The target is a STAS/SEC14 domain-containing protein from Robiginitalea.

Target sequence: MTGTELETTFITEYQLEIGTFRFYKNLVIGKVHEGQAISLDDVLPVIAIGIEFYNAQQPAVYLSDREFSYSLDPTLHLEAHKLFPFLLGYGAVVYNELNLRIARLEQRFLPCPSGIFTSMEEGLAWAQKLIEGHAHSRPHR

Starting nanobody, numbered sequentially rather than by an antibody scheme: QVQLQESGGGLVQAGGSLRLSCAASGSIDSIIVMGWYRQAPGKQREFVAISFRRLSFYAGSVKGRFTISRDNAKNTVYLQMNSLEPEDTAVYYCNVITFSGSYWGQGTQVTVSA

Backbone model:
């Protein structure tokens, strides 16, 4: 048994214009294509799918798997939150110094718990803790 | 699995109107998003409008001139394009996102002459 085993159920994967997005019961893993310049319009489909899958009683963690380099205006996170306020956390998995610096800047605009990781194993472990913490904090079943 | 049939494109004078339609058929389990994108020659495909539940979202360049609507019983999305400008000239593509995937139409040409 590995310490990175994900306990939330996989639902489906979308190949969208900007990248590949895997949806789980309480987790989304997004991988944006190389060289994208991301606006709010570009993420609206992902947000719409998220609204169909998640809510206050079944929220999600988002993990950005930053294998490729892309750009976005960090204030985008504020606008996305207005449309989808049910994130337990937003994590960025980065593999180089530039993407680390970008993620740190973005973190200042995230209105939810956030983290930056250098491996997917670390990101998944962090997401699992948030998911488990949410389940234990609910007073009624 | 999902087939999209677009119609309604054509040639129109500046200031005119067109109405695009896109009907989804085939193995449809549930539609989440229906929308329109466009691509002008030498440019990247760009967002125009999407319809999700009772919400509609528009690119800034078309807001107030274009209206997206859906007929869920027919799995059809429409784009009413008013006050057309030459800059609206492009191939318009329908996009449908279901629980199982994302699907694109073949495109319909809209040409707006000065």
């Amino acid at each position: 048994m590995t310490g990175t085993e994900l306990e939330t159920t996989f639902i489906t994967e979308y190949q969208l214009e900007i990248g590949t997005f895997r949806f789980y019961k309480n987790l989304v893993i997004g991988k944006v294509h190389e060289g994208q310049a991301i606006s709010l319009d570009d993420v609206l489909p992902v947000i719409a799918i998220g609204i169909e899958f998640y809510n206050a009683q079944q929220p999600a963690v988002y993990l950005s798997d930053r294998e490729f380099s892309y750009s976005l205006d960090p204030t985008l996170h504020l606008e996305a939150h207005k449309l989808f306020p049910f994130l337990l956390g937003y994590g960025a998995v980065v593999y180089n110094e530039l993407n680390l610096r970008i993620a740190r800047l973005e973190q200042r605009f995230l209105p939810c718990p956030s983290g930056i990781f250098t491996s997917m194993e670390e990101g998944l472990a962090w997401a699992q803790k948030l998911i488990e913490g949410h389940a234990h904090s609910r007073p009624h079943r | 699995q999902v087939q999209l049939q677009e119609s309604g494109g054509g040639l129109v004078q500046a200031g005119g109107s067109l109405r695009l339609s896109c009907a989804a058929s085939g193995s449809i389990d549930s539609i989440i998003v229906m929308g329109w994108y466009r691509q002008a020659p030498g440019k990247q495909r760009e967002f125009v409008a999407i319809s999700f539940r009772r919400l509609s979202f528009y690119a800034g360049s078309v807001k107030g001139r274009f209206t997206i609507s859906r007929d869920n019983a027919k799995n059809t999305v429409y784009l009413q394009m008013n006050s057309l400008e030459p800059e609206d000239t492009a191939v318009y593509y329908c996009n449908v996102i279901t629980f199982s995937g994302s699907y694109w139409g073949q495109g319909t040409q809209v040409t707006v002459s000065a």

Every structure and binding outcome described here was computed, and none was measured.

## Candidate 1: F57L+F99R

F57L+F99R yielded a binder predicted to grip the target far less firmly than the starting design, the initial baseline. In the binder's CDR2 loop, F57 had rested against target L44 and L83. In CDR3, F99 had lain against target E52 and F53 and made a backbone hydrogen bond to Y14. The variant could not be placed reliably on the target, and neither replacement could be blamed alone.

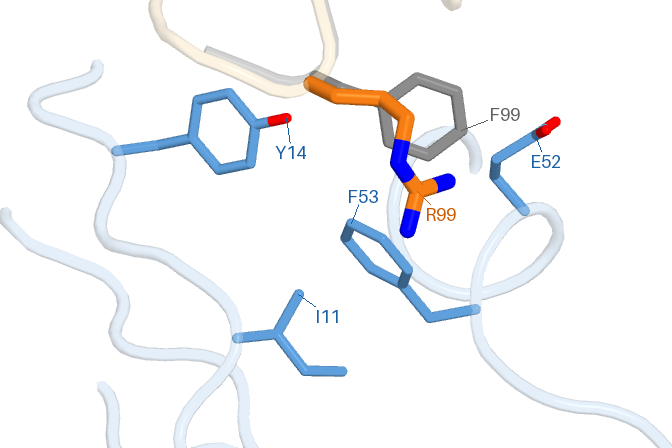
F99R near target Y14, E52 and F53, with the old side chain gray, the new one orange and target residues blue. Each close-up shows one of several predicted models, with close polar atoms joined by dashes; some don't hold up in repeat predictions, and the text doesn't count them.

## Candidate 2: I50L+A59V+T98K

Per the model, I50L+A59V+T98K probably lowered affinity sharply. Binder I50 had touched target L44, A59 had grazed target D41, and T98 had formed a backbone hydrogen bond to target Y14. No dependable complex emerged. Isoleucine and threonine branch next to the backbone, whereas leucine and lysine do not, so local shape may have suffered.

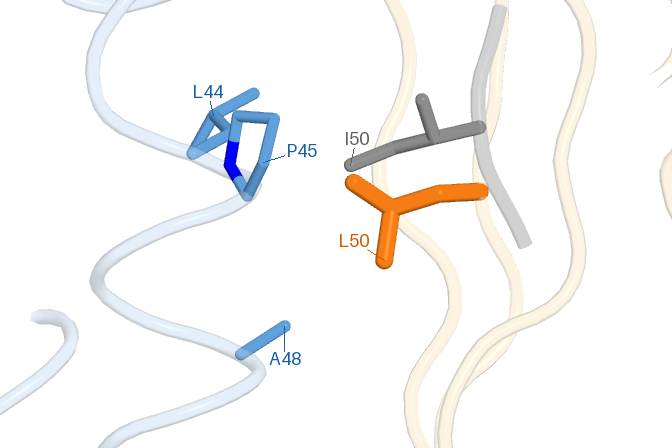
I50L beside target L44, P45 and A48.

## Candidate 3: I32P+G101D

The I32P+G101D variant was predicted to bind much less strongly than the baseline. In CDR1, I32 had packed against target I49 and E52, while G101 in CDR3 had only brushed target Y14. The new contacts were uncertain. Proline restricts the backbone and giving up glycine removes flexibility, so either loop could have been distorted.

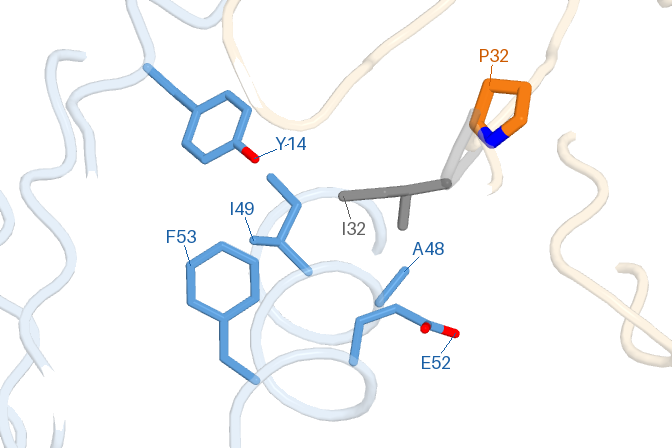
I32P overlaid on the baseline pose, near target I49 and E52.

## Candidate 4: F99I+S100D+G101Y

For F99I+S100D+G101Y, the computed result was a large loss of binding relative to the baseline. Binder F99 had supplied a ring against target E52 and F53, while S100 and G101 had skimmed target T12 and Y14, respectively. The variant found no convincing placement. Rewriting consecutive CDR3 residues may have disturbed the backbone that hydrogen-bonded to target Y14.

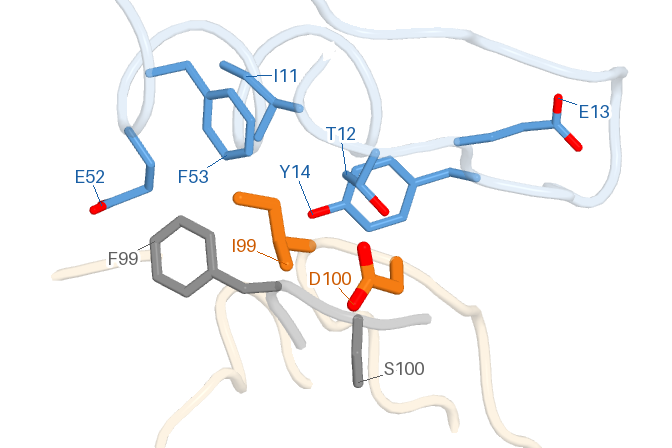
F99I+S100D overlaid on the baseline pose, near target T12, Y14, E52 and F53.

## Candidate 5: T98L+F99Y

The prediction for T98L+F99Y amounted to a major setback. Both original binder residues had made backbone hydrogen bonds to target Y14, and the variant's pose was too uncertain to show whether these survived. Tyrosine adds only a hydroxyl to phenylalanine, while leucine removes threonine's hydroxyl and adds bulk. Such side-chain changes can shift even backbone contacts.

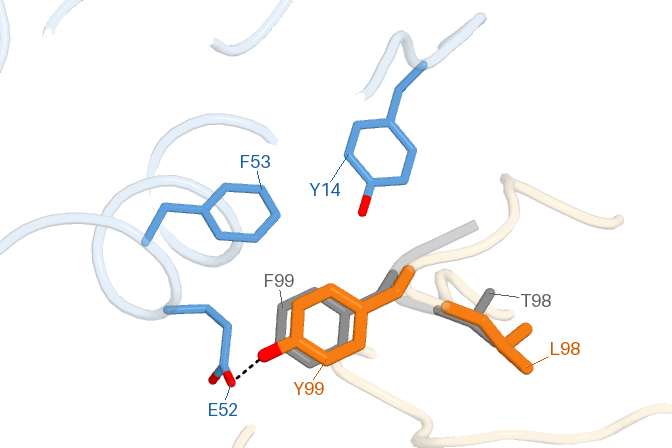
T98L+F99Y beside target Y14, E52 and F53.

## Candidate 6: I32L+R54F

I32L+R54F produced a binder expected to hold the target far more loosely than the baseline did. Binder I32 had leaned on target I49 and E52, whereas R54 in CDR2 had no lasting partner. Leucine keeps isoleucine's size but moves its branch, which might have spoiled the fit. Without a trustworthy complex, R54F could not be excluded as the cause.

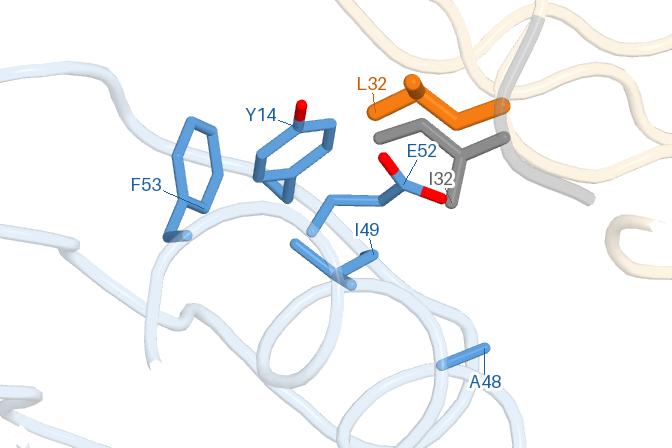
I32L among target A48, I49, E52 and F53.

## Candidate 7: R53H+I97Y

According to the model, R53H+I97Y probably cut affinity greatly, leaving the starting design as the baseline. Binder R53 had formed a salt bridge with target E52, and I97 had packed against target Y14 and I49. No clear binding mode remained. Histidine, shorter and mostly uncharged, would hardly reproduce the bridge, and tyrosine may have crowded the space that isoleucine filled.

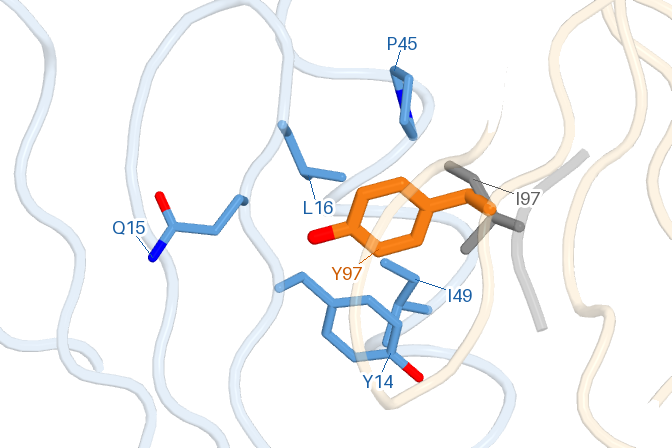
I97Y overlaid on the baseline pose, near target Y14, L16 and I49.

## Candidate 8: R54Y+F99R

The R54Y+F99R variant was modelled as binding far more strongly than the baseline, and both replacements were carried forward. Binder R99 kept the backbone hydrogen bond to target Y14 and the packing against E52 and F53, while adding a salt bridge to E52. Arginine suits such a mixed surface because its hydrocarbon stem can pack while its charged tip pairs with an acid. Binder Y54, like R54, had no consistent contact, and framework W104 newly met target E17.

The salt bridge was a plausible contributor, but neither replacement was tested alone. F99R had also been part of the large predicted loss in candidate 1, so its companion mattered: F57L may have hurt, R54Y may have helped indirectly, or both.

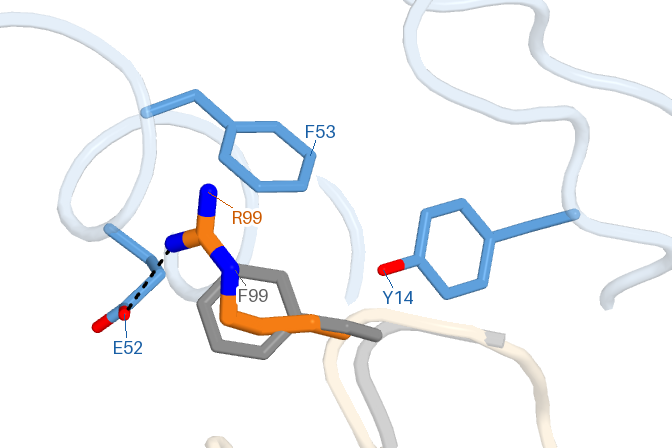
F99R beside target Y14, E52 and F53.

## Candidate 9: I50S+I97F+G101W

For I50S+I97F+G101W, predicted binding showed a heavy loss relative to the new baseline. Binder I50 had covered target L44 and P45, I97 had met target Y14 and I49, and G101 had scarcely reached Y14. The variant's position was unresolved. Serine could have left a nonpolar patch exposed, while the large rings could have crowded target Y14.

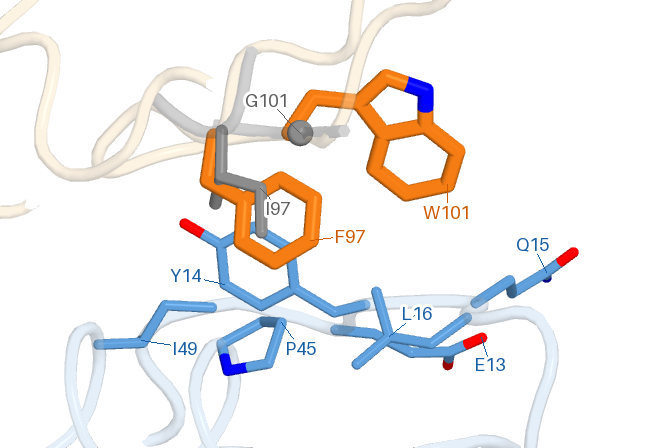
I97F+G101W near target Y14, L16 and I49.

## Candidate 10: I32L+G101P

In sum, I32L+G101P was a severe predicted setback. In this baseline, binder I32 had sat against target A48 and E52, with G101 at the fringe of target Y14. No reliable new contacts could be assigned. Leucine's different branching was again a possible cause, as was a rigid proline close to the hydrogen-bonding stretch of CDR3.

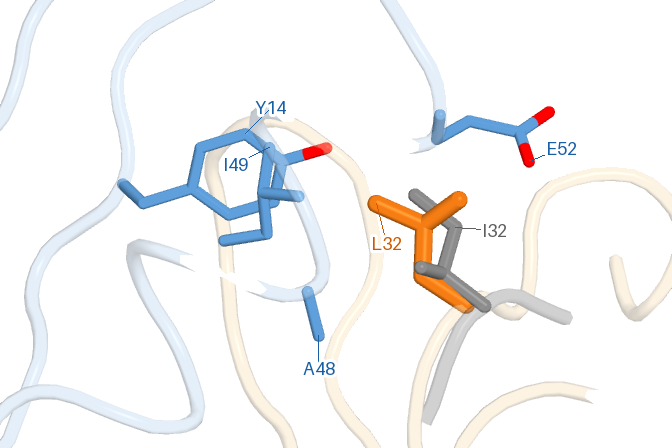
I32L overlaid on the baseline pose, near target A48, I49 and E52.

## Candidate 11: S30G+I50T+F52L

S30G+I50T+F52L gave a binder with a much weaker predicted grip than the baseline. Binder S30 had lightly touched target E52, I50 had packed against target L44 and P45, and F52 against target A48. The model offered no settled arrangement. Smaller, more polar threonine may have served the nonpolar patch poorly, though its effect was not separable from the others.

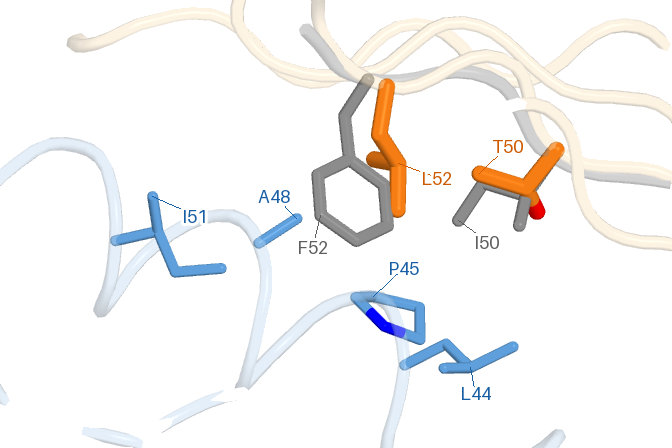
I50T+F52L overlaid on the baseline pose, near target L44, P45 and A48.

## Candidate 12: I32R+F57V+R99I

Per the model, I32R+F57V+R99I probably reduced affinity drastically. Binder I32 had contacted target A48 and E52, F57 had reached target L44 and L83, and R99 had paired with target E52. No credible pose was found. Valine lacks the reach of a phenyl ring and isoleucine cannot form a salt bridge; an arginine at binder position 32 apparently did not compensate.

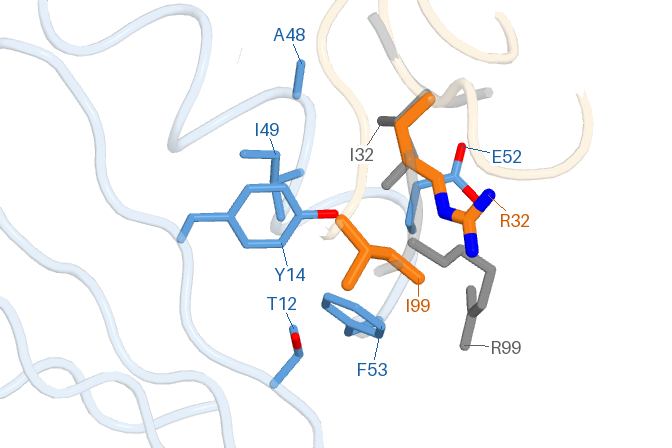
I32R+R99I near target Y14, A48, E52 and F53.

## Candidate 13: R99L+S102M

The R99L+S102M variant was expected to bind far less strongly than the baseline. Binder R99 had engaged target Y14, E52 and F53, while S102 had made glancing contact with target Y14, Q15 and L16. Leucine removed the charge that complemented target E52, and methionine added bulk beside the target strand. With the variant's pose in doubt, either could have been responsible.

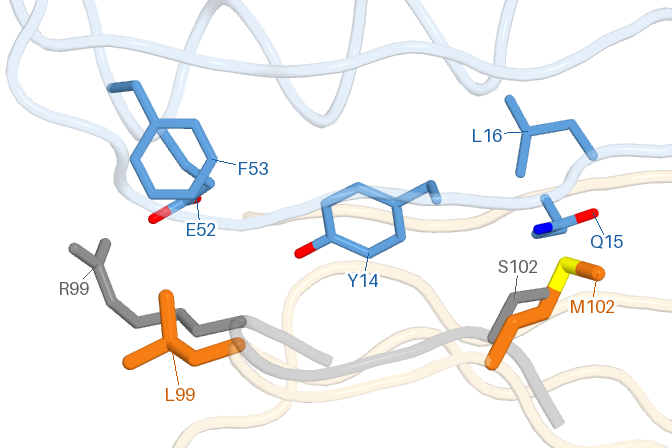
R99L+S102M near target Y14, Q15, L16 and E52.

## Candidate 14: I32V+F52N+S100I

For I32V+F52N+S100I, the modelled outcome was a large loss of binding against the baseline. The shorter binder V32 kept target E52 but lost A48. Binder N52 traded packing on target A48 for a hydrogen bond to its backbone and contact with target E52. Binder I100 grazed target T12, where serine had also brushed Y14.

Elsewhere, binder V33, R45 and F47 gained contacts with target I49, E17 and P45, respectively. However, binder I50 left target L44, and R99 lost both its backbone hydrogen bond to target Y14 and its salt bridge. These losses may have outweighed the gains.

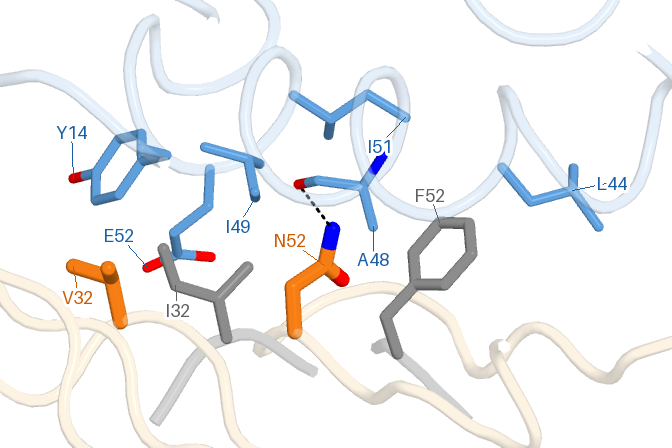
I32V+F52N beside target A48, I49 and E52.

## Candidate 15: V33T+F52G+S102V

The predicted verdict on V33T+F52G+S102V was an improvement, and this design became the baseline. Binder V33 had hardly reached target A48, whereas T33 packed against target I49 and E52. Binder G52 gave up the ring's contact with target A48 and only skimmed E52. Binder V102 turned serine's marginal contacts into packing on target Y14, a natural partner for a small nonpolar side chain.

Framework Y37 and F47 gained target E17 and P45, respectively, and binder I50 shifted from target L44 to A48. Binder I32 lost target A48, and R99 lost its salt bridge, which was therefore dispensable here. Removing the ring may have let the binder resettle on the helix, but no single replacement could be credited.

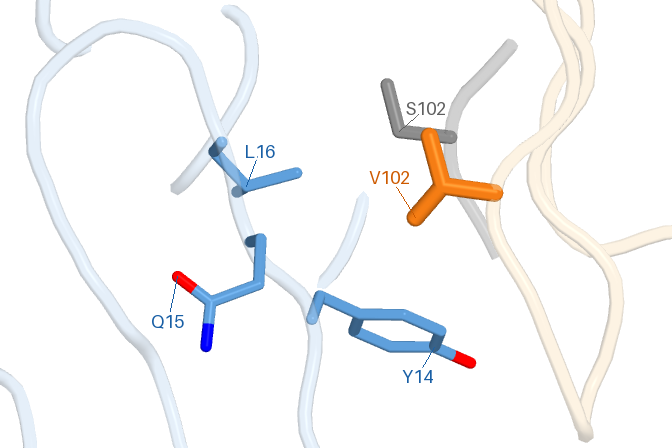
S102V beside target Y14, Q15 and L16.

## Candidate 16: T33V+I50R+V102F

T33V+I50R+V102F yielded a binder computed to grip far less firmly than the baseline. Binder T33 had met target I49 and E52, I50 had lain on target P45 and A48, and V102 on target Y14. The variant had no well-defined pose. Valine at position 33 had been tolerated earlier, so a charge on the nonpolar helix face or a bulky ring beside the strand seemed likelier causes.

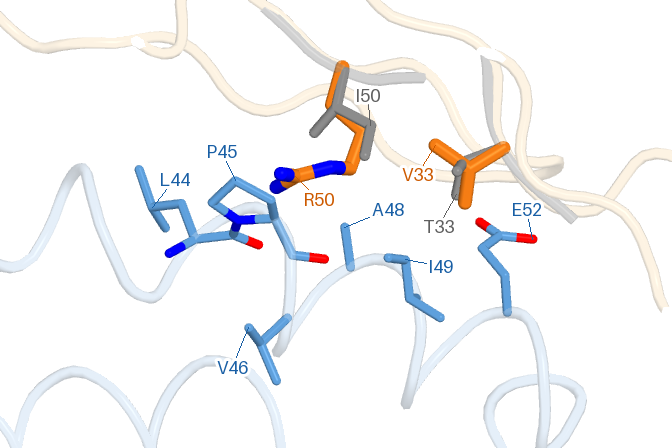
T33V+I50R overlaid on the baseline pose, near target P45, A48, I49 and E52.

## What the target wanted

The best design was candidate 15, carrying V33T+F52G+R54Y+F99R+S102V and predicted to bind far better than the start.

Final sequence: QVQLQESGGGLVQAGGSLRLSCAASGSIDSIITMGWYRQAPGKQREFVAISGRYLSFYAGSVKGRFTISRDNAKNTVYLQMNSLEPEDTAVYYCNVITRSGVYWGQGTQVTVSA

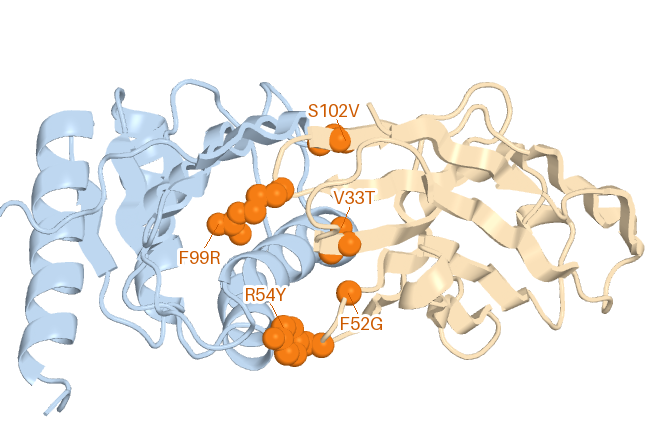
The final complex, with the target pale blue, the binder pale orange and side chains that differ from the start as orange spheres.

The predictions favored a binder that engaged both a strand and a helix. On the strand, binder T98 and R99 made backbone hydrogen bonds to target Y14, with R99 also bonding to T12, while nonpolar I97 and V102 packed against Y14. Nearby, framework Y37 and W104 contacted target E17, and R45 formed a salt bridge with it.

Along the helix, the model favored hydrophobic binder residues (I32, F47, I50, L55 and F57), together with the small T33, over target L44, P45, A48, I49 and I51. With glycine at binder position 52, the following R53, Y54 and L55 made backbone hydrogen bonds to target E52, and Y54 also packed against target N55 and A56.

Because replacements always came in groups, the cautions remained tentative. The predictions favored keeping isoleucine at binder positions 32, 50 and 97, an aromatic ring at 57, threonine at 98, arginine at 99 alongside Y54, and glycine at 101. They disfavored combinations that put polar or charged side chains at 50, large rings at 97, or proline at 32 or 101.